A glutamate on a short loop stands out from the largely helical binding site of exodeoxyribonuclease 7 small subunit from Bacteroidota. Beside it runs a strip of nonpolar side chains, against which a 94-residue minibinder lays two helices. All structures and binding outcomes here are computational estimates, and none has been measured.

Target sequence: MNKVNDDLTYQQALEELENIVEALEDETIPVDELAIKVKRASDLIEFCQAKLTETDEEVKKILTYLEDKTKK

Starting binder: SSSRIRRRIRRAIRRILRLIRLSGFLLPERERARERDEDDDDDDDDEEEEEEEEEELNALAMYFLIRIGPRLLTELQVLLQMYVRLYAAEVADD

The predicted pose of the binder on its target:
Amino acid sequence: MNKVNDDLTYQQALEELENIVEALEDETIPVDELAIKVKRASDLIEFCQAKLTETDEEVKKILTYLEDKTKK
Amino acid sequence: SSSRIRRRIRRAIRRILRLIRLSGFLLPERERARERDEDDDDDDDDEEEEEEEEEELNALAMYFLIRIGPRLLTELQVLLQMYVRLYAAEVADD
């Protein structure tokens, strides 16, 4: 099994995002490095949003199920 | 001032990440791999009723993640950019 390939998993993206947020508490980080980390965080955020959209079809099944239970 | 604002932004960022992690906590159910003796599938129906409650919780978590997660992620992106701008402004201040 390949490690994570080039693609991140949702869990890995969240973990890296948390690491970036933790780095923000260290206010000795150089501005250039911070900007790079925030750019990376932005990419991670977009990845997570795409992952959630990819799962959206399963969610639509769940929503339909819940709506049927609550009747109209 | 700027230091206080940055601290509030960091706090909001953590809160958003915490909400997102809560949703993800229910998503990946594979970490429970104590797999020595999990052959316990012959019980009849003991598990069905307890699993039904857990299944509803998982469905709510999935719904929350899919519906709210993108908004939380967008806010997180905005907060991160605001933080960088405040941080850079403080460093650039002569």

Each design is made from, and compared with, the current lead, which at first is the starting binder. Replacements are always in the binder.

Problem: In helix 2, A59 grazes target I62 and A88 grazes target V31. Binder Y87 lies against target E27, I29, V31 and L34, hydrogen bonding to the loop backbone. What does A59W/Y87W/A88F do?

Solution: This design is predicted to bind worse. F88 rests on target V31, but W87 lacks the backbone hydrogen bonds, W59 finds no steady partner, and binder Y83 and V84 leave target L34. The added bulk may disturb the fit, though no single replacement can be blamed.

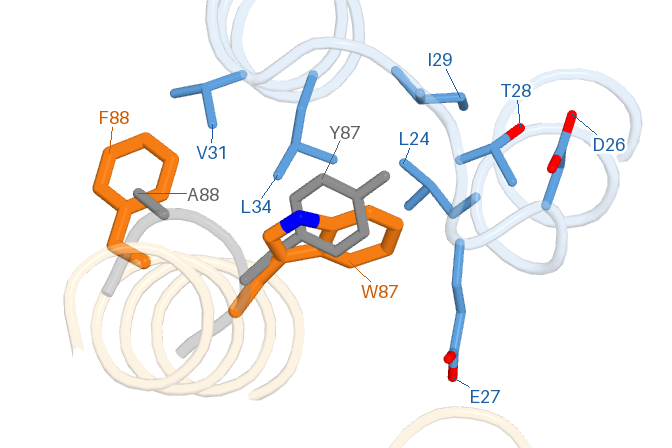
Y87W and A88F near target E27, I29, V31 and L34, with old side chains gray, new ones orange and target residues blue. In every panel, a dashed line is a polar contact in that particular model; some don't hold up in repeat predictions, and the text doesn't count them.

Problem: Y83, in helix 2, touches target L24 and L34 and hydrogen bonds to E27 and the L24 backbone. How does Y83R fare?

Solution: It is predicted to bind worse. R83 forms a salt bridge with target E27, but binder R10 loses its own. The L34 contact and backbone hydrogen bond also go, suggesting that tyrosine better suits this partly nonpolar corner.

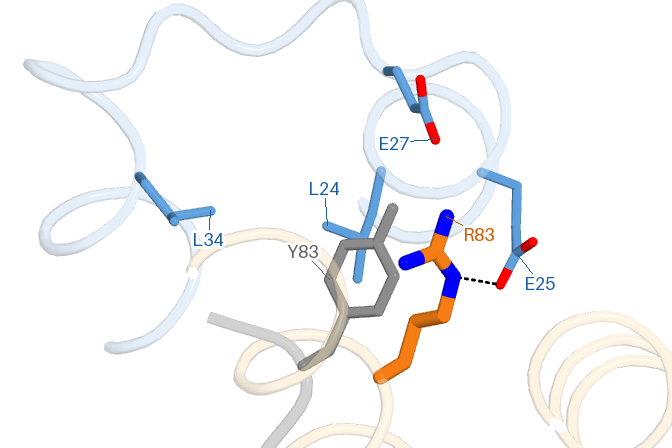
Y83R beside target L24, E27 and L34.

Problem: In helix 1, R6 pairs with target E27, and binder L17 meets target L17, E18 and V21. In helix 2, L65 touches target L52. What follows from R6K/L17K/L65Y?

Solution: Predicted binding is far worse, and the binder cannot be placed reliably. A lysine charge against nonpolar target residues is a plausible cause, but its effect is not isolated.

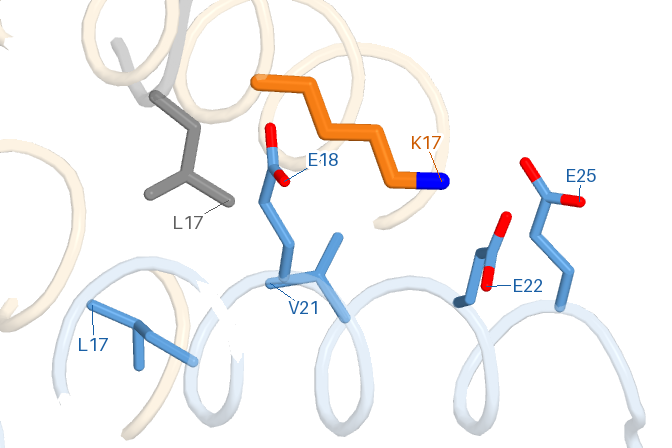
L17K, overlaid on the current lead's pose, near target L17, E18 and V21.

Problem: L73, in helix 2, nestles among target I45, C48 and Q49. What happens with L73A?

Solution: The design is predicted to bind far worse, with no dependable model of the complex. Alanine probably leaves a gap where leucine fits closely.

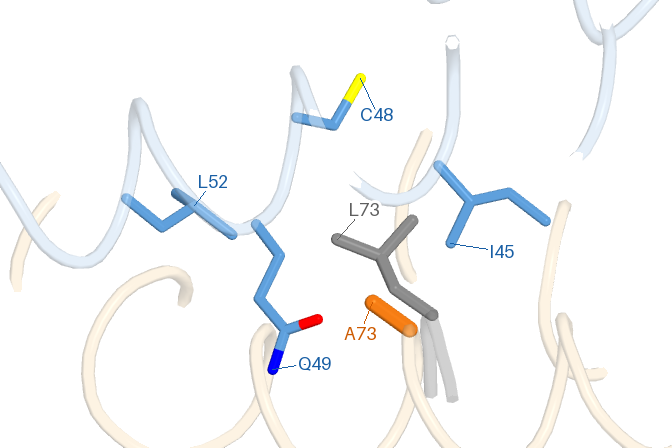
L73A facing target I45, C48, Q49 and L52.

Problem: R6, early in helix 1, makes a salt bridge with target E27. What is the effect of R6I?

Solution: Predicted binding stays about the same, and the replacement is not kept. I6 has no lasting target contact, and binder Y83 loses its hydrogen bond to target E27, so both links seem dispensable.

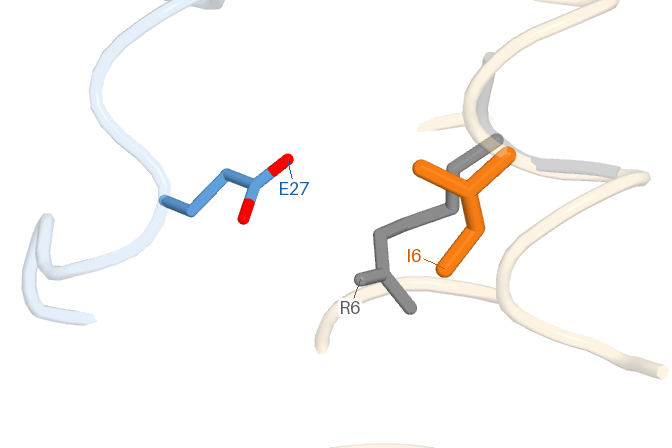
R6I near target E27.

Problem: M62, in helix 2, only brushes target T55 and V59. How does M62V compare?

Solution: It is predicted to bind about as well, and the current lead stands. The shorter valine makes no steady contact, suggesting that methionine's light touch adds little.

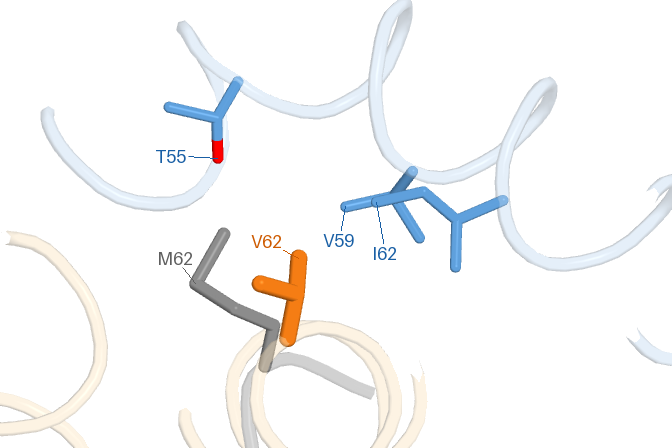
M62V opposite target T55, V59 and I62.

Problem: L80, in helix 2, lightly contacts target L24, V38, A41 and I45. What does L80R do?

Solution: This design is predicted to bind far worse, and its placement is uncertain. The nonpolar surroundings likely offer nothing to offset the burial of a large, charged side chain.

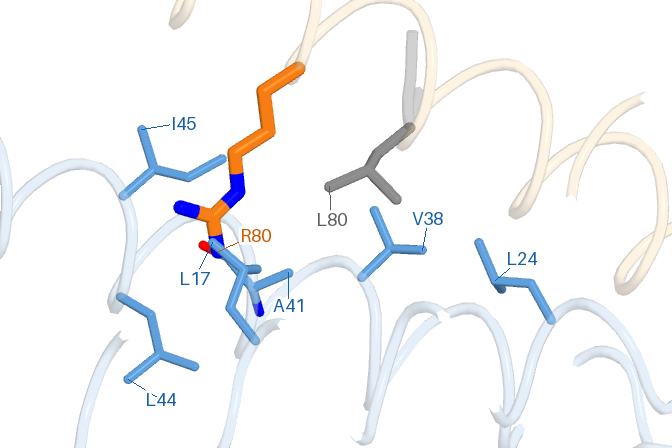
L80R, overlaid on the current lead's pose, among target L24, V38, A41 and I45.

Problem: Given those same light contacts, what comes of L80I?

Solution: The design is predicted to bind worse. I80 skims the target, reaching L17 and V21 but leaving V38, while binder R10, Y83 and Y87 lose links to target E27, L34 and V31, respectively. Branching nearer the backbone may unsettle the fit, so shape seems to matter alongside nonpolar character.

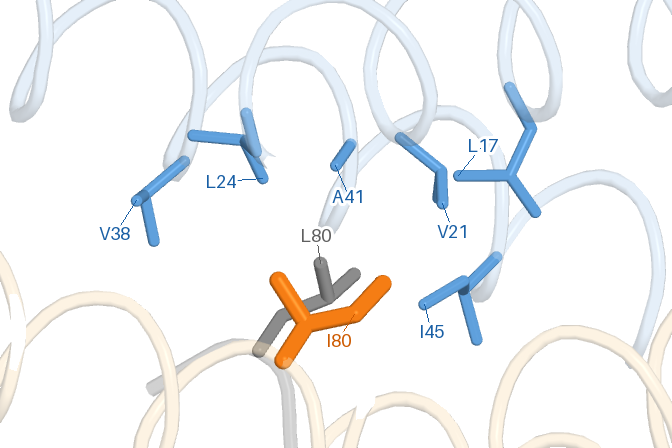
L80I among target L17, V21, L24, V38, A41 and I45.

Problem: Binder L17 meets target L17, E18 and V21, binder V84 touches target L34 and V38, and binder Y87 holds the target loop. How does L17I/V84F/Y87R fare?

Solution: Predicted binding is about level, so the current lead stays. I17 keeps leucine's partners, F84 meets target V31 and A35, and R87 retains only target V31. The binder shifts, and new contacts, including its I16 with target I45, may offset the lost loop hydrogen bonds.

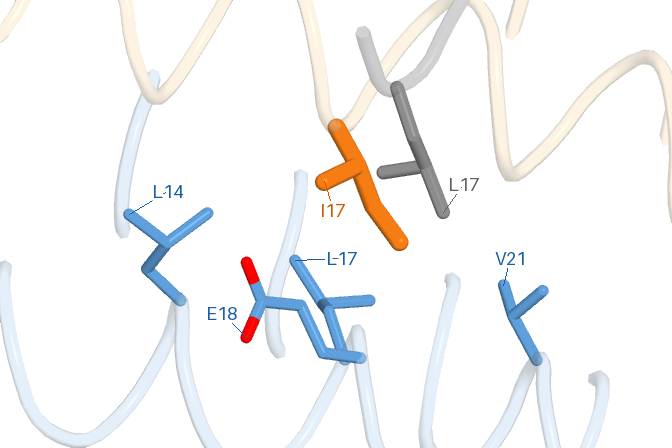
L17I against target L14, L17, E18 and V21.

Problem: Binder L73 sits against target I45, C48 and Q49. What does L73M change?

Solution: It is predicted to bind worse, and no trustworthy arrangement emerges. Methionine costs less than alanine, suggesting that nonpolar volume helps here and that leucine's branched shape fits better than a flexible chain.

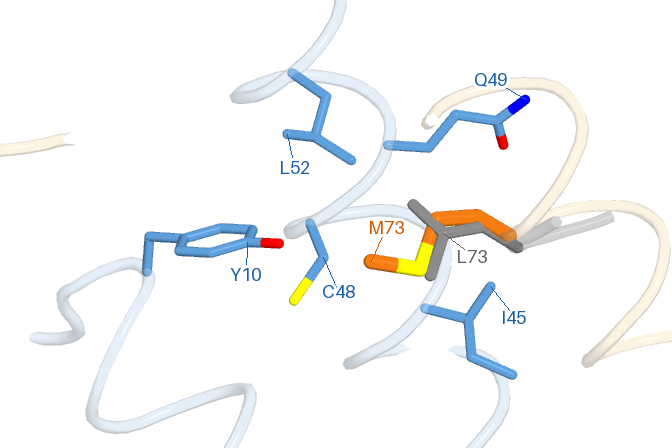
L73M near target Y10, I45, C48 and Q49.

Problem: P70, within helix 2, rests on target L52, and its backbone hydrogen bonds to target Q49. What happens with P70T?

Solution: This design is predicted to bind better and becomes the current lead. T70 only grazes those residues, but binder R10 and E52 gain salt bridges to target E25 and K69, and binder R21 reaches target L14. Removing proline may let the helix settle more favorably along its length.

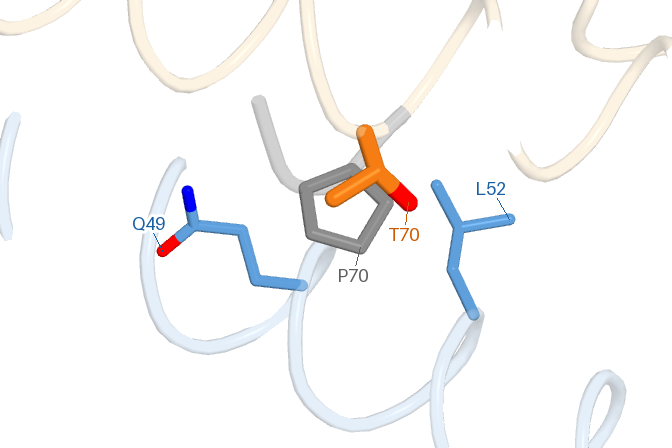
P70T beside target Q49 and L52.

Problem: L76, in helix 2, leans on target I45. How does L76F compare?

Solution: Predicted binding is far worse. F76 keeps target I45 and adds target L17 and V21, while binder R10 loses its salt bridge to target E25. These contacts do not readily explain so large a drop, though the ring may crowd the interface.

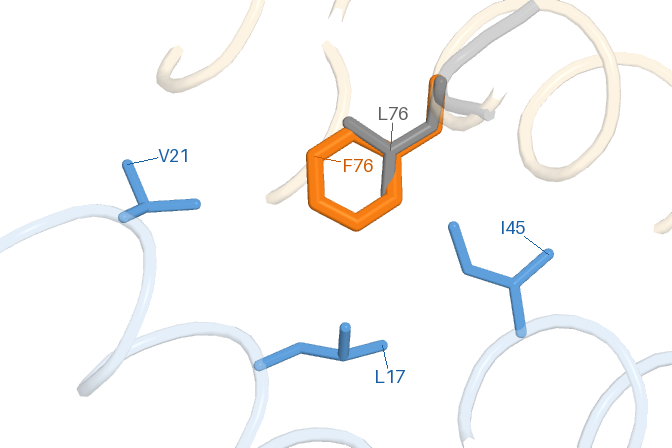
L76F facing target L17, V21 and I45.

Problem: G24, in helix 1, makes a backbone hydrogen bond to target Q11. In helix 2, E52 pairs with target K69 and Q77 touches target I45. What does G24N/E52Q/Q77L do?

Solution: The design is predicted to bind worse. N24 meets target Y10 and L14, and L77 meets target S42 and I45, but Q52 merely brushes target T70. Losing the salt bridge may contribute, although the replacements cannot be judged separately.

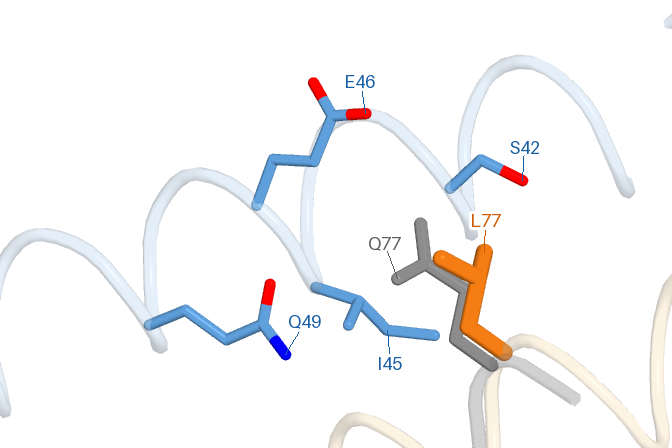
Q77L near target S42, I45, E46 and Q49.

Problem: E55, in helix 2, has no regular partner on the target. What follows from E55Q?

Solution: Predicted binding is essentially unchanged, and the replacement is dropped. Q55 also lacks a partner, so this charge appears to matter little.

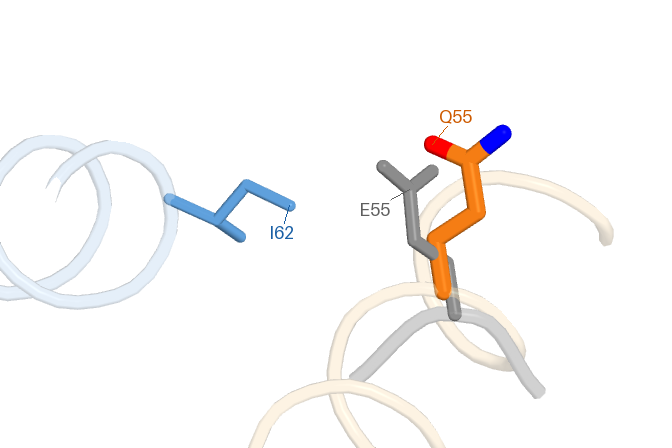
E55Q near target I62.

Problem: V84, late in helix 2, lies against target L34 and V38. How does V84E fare?

Solution: It is predicted to bind far worse, with no reliable placement. Burying a carboxylate on this nonpolar patch is probably costly, whereas phenylalanine is tolerated here in an earlier combination.

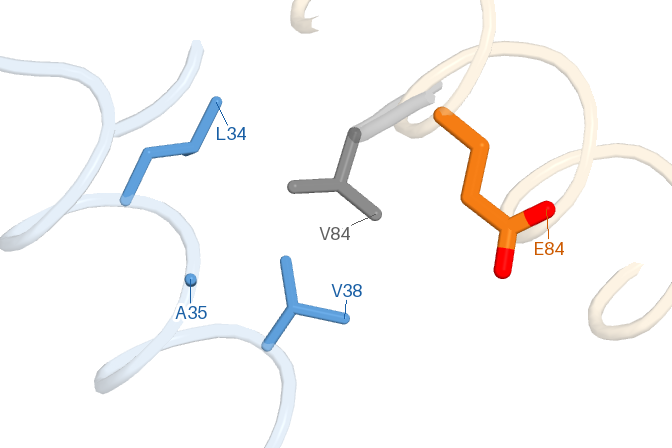
V84E, overlaid on the current lead's pose, beside target L34, A35 and V38.

Problem: G69, in helix 2, scarcely reaches target L52. What is the effect of G69E?

Solution: Predicted to bind better, this design becomes the current lead. E69 lies against target Y10 and L52 and hydrogen bonds to that tyrosine, while binder L76 gains target L17. Glutamate likely fills vacant space with its stem as its tip makes the bond, and it may also steady the helix.

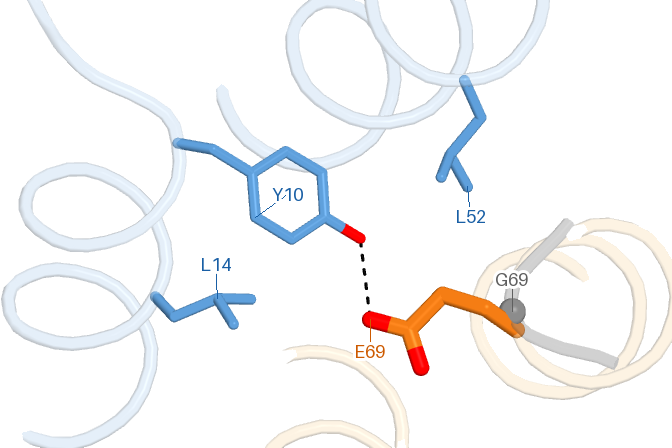
G69E near target Y10, L14 and L52.

Problem: R34, in the binder's loop, grazes target I62. In helix 2, L60 touches target L63, and L73 meets target I45, C48 and Q49. What comes of R34K/L60A/L73A?

Solution: The design is predicted to bind far worse, and its contacts cannot be assigned with confidence. L73A alone causes a large drop in the starting binder, so it may suffice here, though the other replacements could contribute.

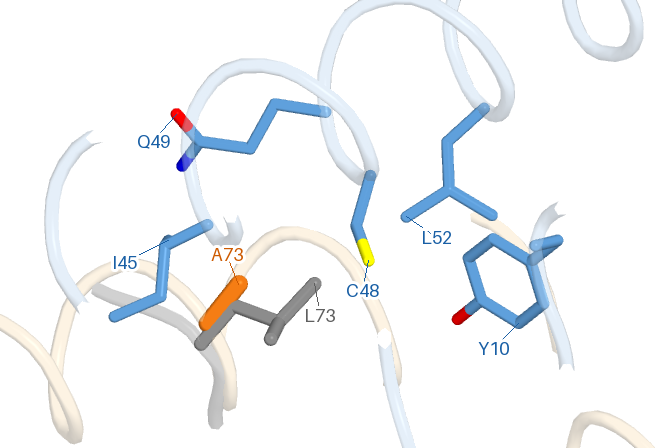
L73A among target Y10, I45, C48, Q49 and L52.

Problem: T74, in helix 2, hydrogen bonds to target Q49. What does T74S do?

Solution: It is predicted to bind about equally well and is not carried forward. Serine's hydroxyl preserves the bond, so threonine's methyl group seems unimportant.

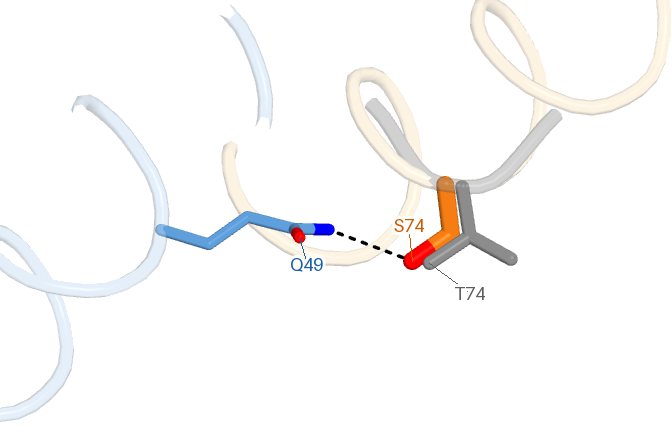
T74S beside target Q49.

Problem: In helix 2, E52 pairs with target K69, E55 now brushes target I62 and L66, and Y63 grazes target D56 and V59. How does E52D/E55T/Y63R compare?

Solution: This design is predicted to bind better and takes over as the current lead. D52 keeps the salt bridge, and both it and T55 rest on target L66. R63 pairs with target D56 and lies along target V59 and K60, despite the lysine's like charge. Binder R67 loses both its bridge to D56 and its proximity to K60, while binder E48 gains a bridge to target K69. Closer packing and rearranged charges probably help, but the credit belongs to the set.

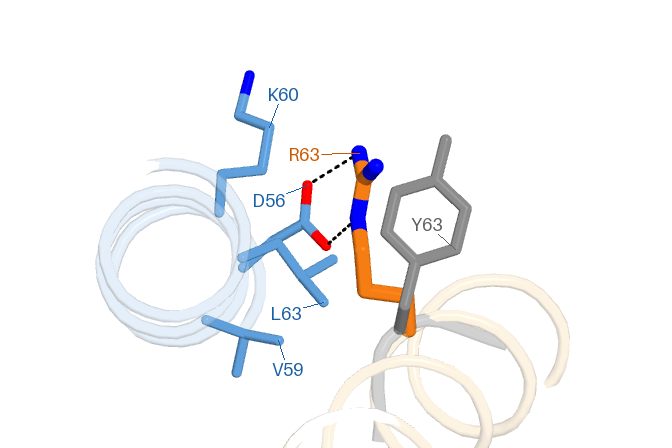
Y63R near target D56, V59, K60 and L63.

The best design overall carries E52D/E55T/Y63R/G69E/P70T. It is predicted to bind far better than the starting binder, with a confidently modelled interface.

Final binder: SSSRIRRRIRRAIRRILRLIRLSGFLLPERERARERDEDDDDDDDDEEEEEDEETELNALAMRFLIRIETRLLTELQVLLQMYVRLYAAEVADD

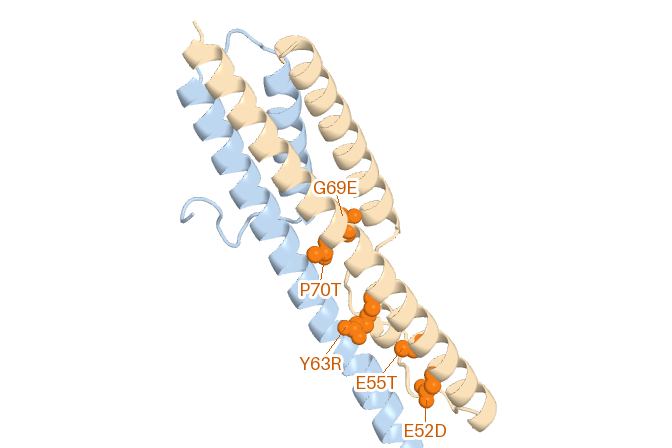
The whole final complex, with the target pale blue, the binder pale orange and side chains that differ from the start as orange spheres.

For this target, the predictions favor a closely fitted nonpolar core. That means leucine at binder position 73 against target I45 and C48, leucines at binder positions 76 and 80, and a nonpolar side chain at 84 by target L34 and V38. They disfavor alanine or methionine at 73, phenylalanine at 76, arginine or isoleucine at 80, and glutamate at 84. Binder position 17 probably also suits an aliphatic residue, though that evidence comes from combined replacements.

Near the target loop, the predictions favor tyrosine over arginine at binder position 83. Binder Y87 supplies hydrogen bonds to the loop backbone, although a shifted design manages without them. In the middle of helix 2, they favor threonine over proline at 70 and glutamate over glycine at 69, facing target Y10, while either threonine or serine serves at 74.

Around this core, the favored design matches charges: helix 1 arginines face target E18, E25 and E27, binder R63 faces target D56, and binder E48 and D52 face target K69. Overall, the predictions favor placing charges where they have polar partners and keeping them off the nonpolar strip, where shape counts for more than added bulk.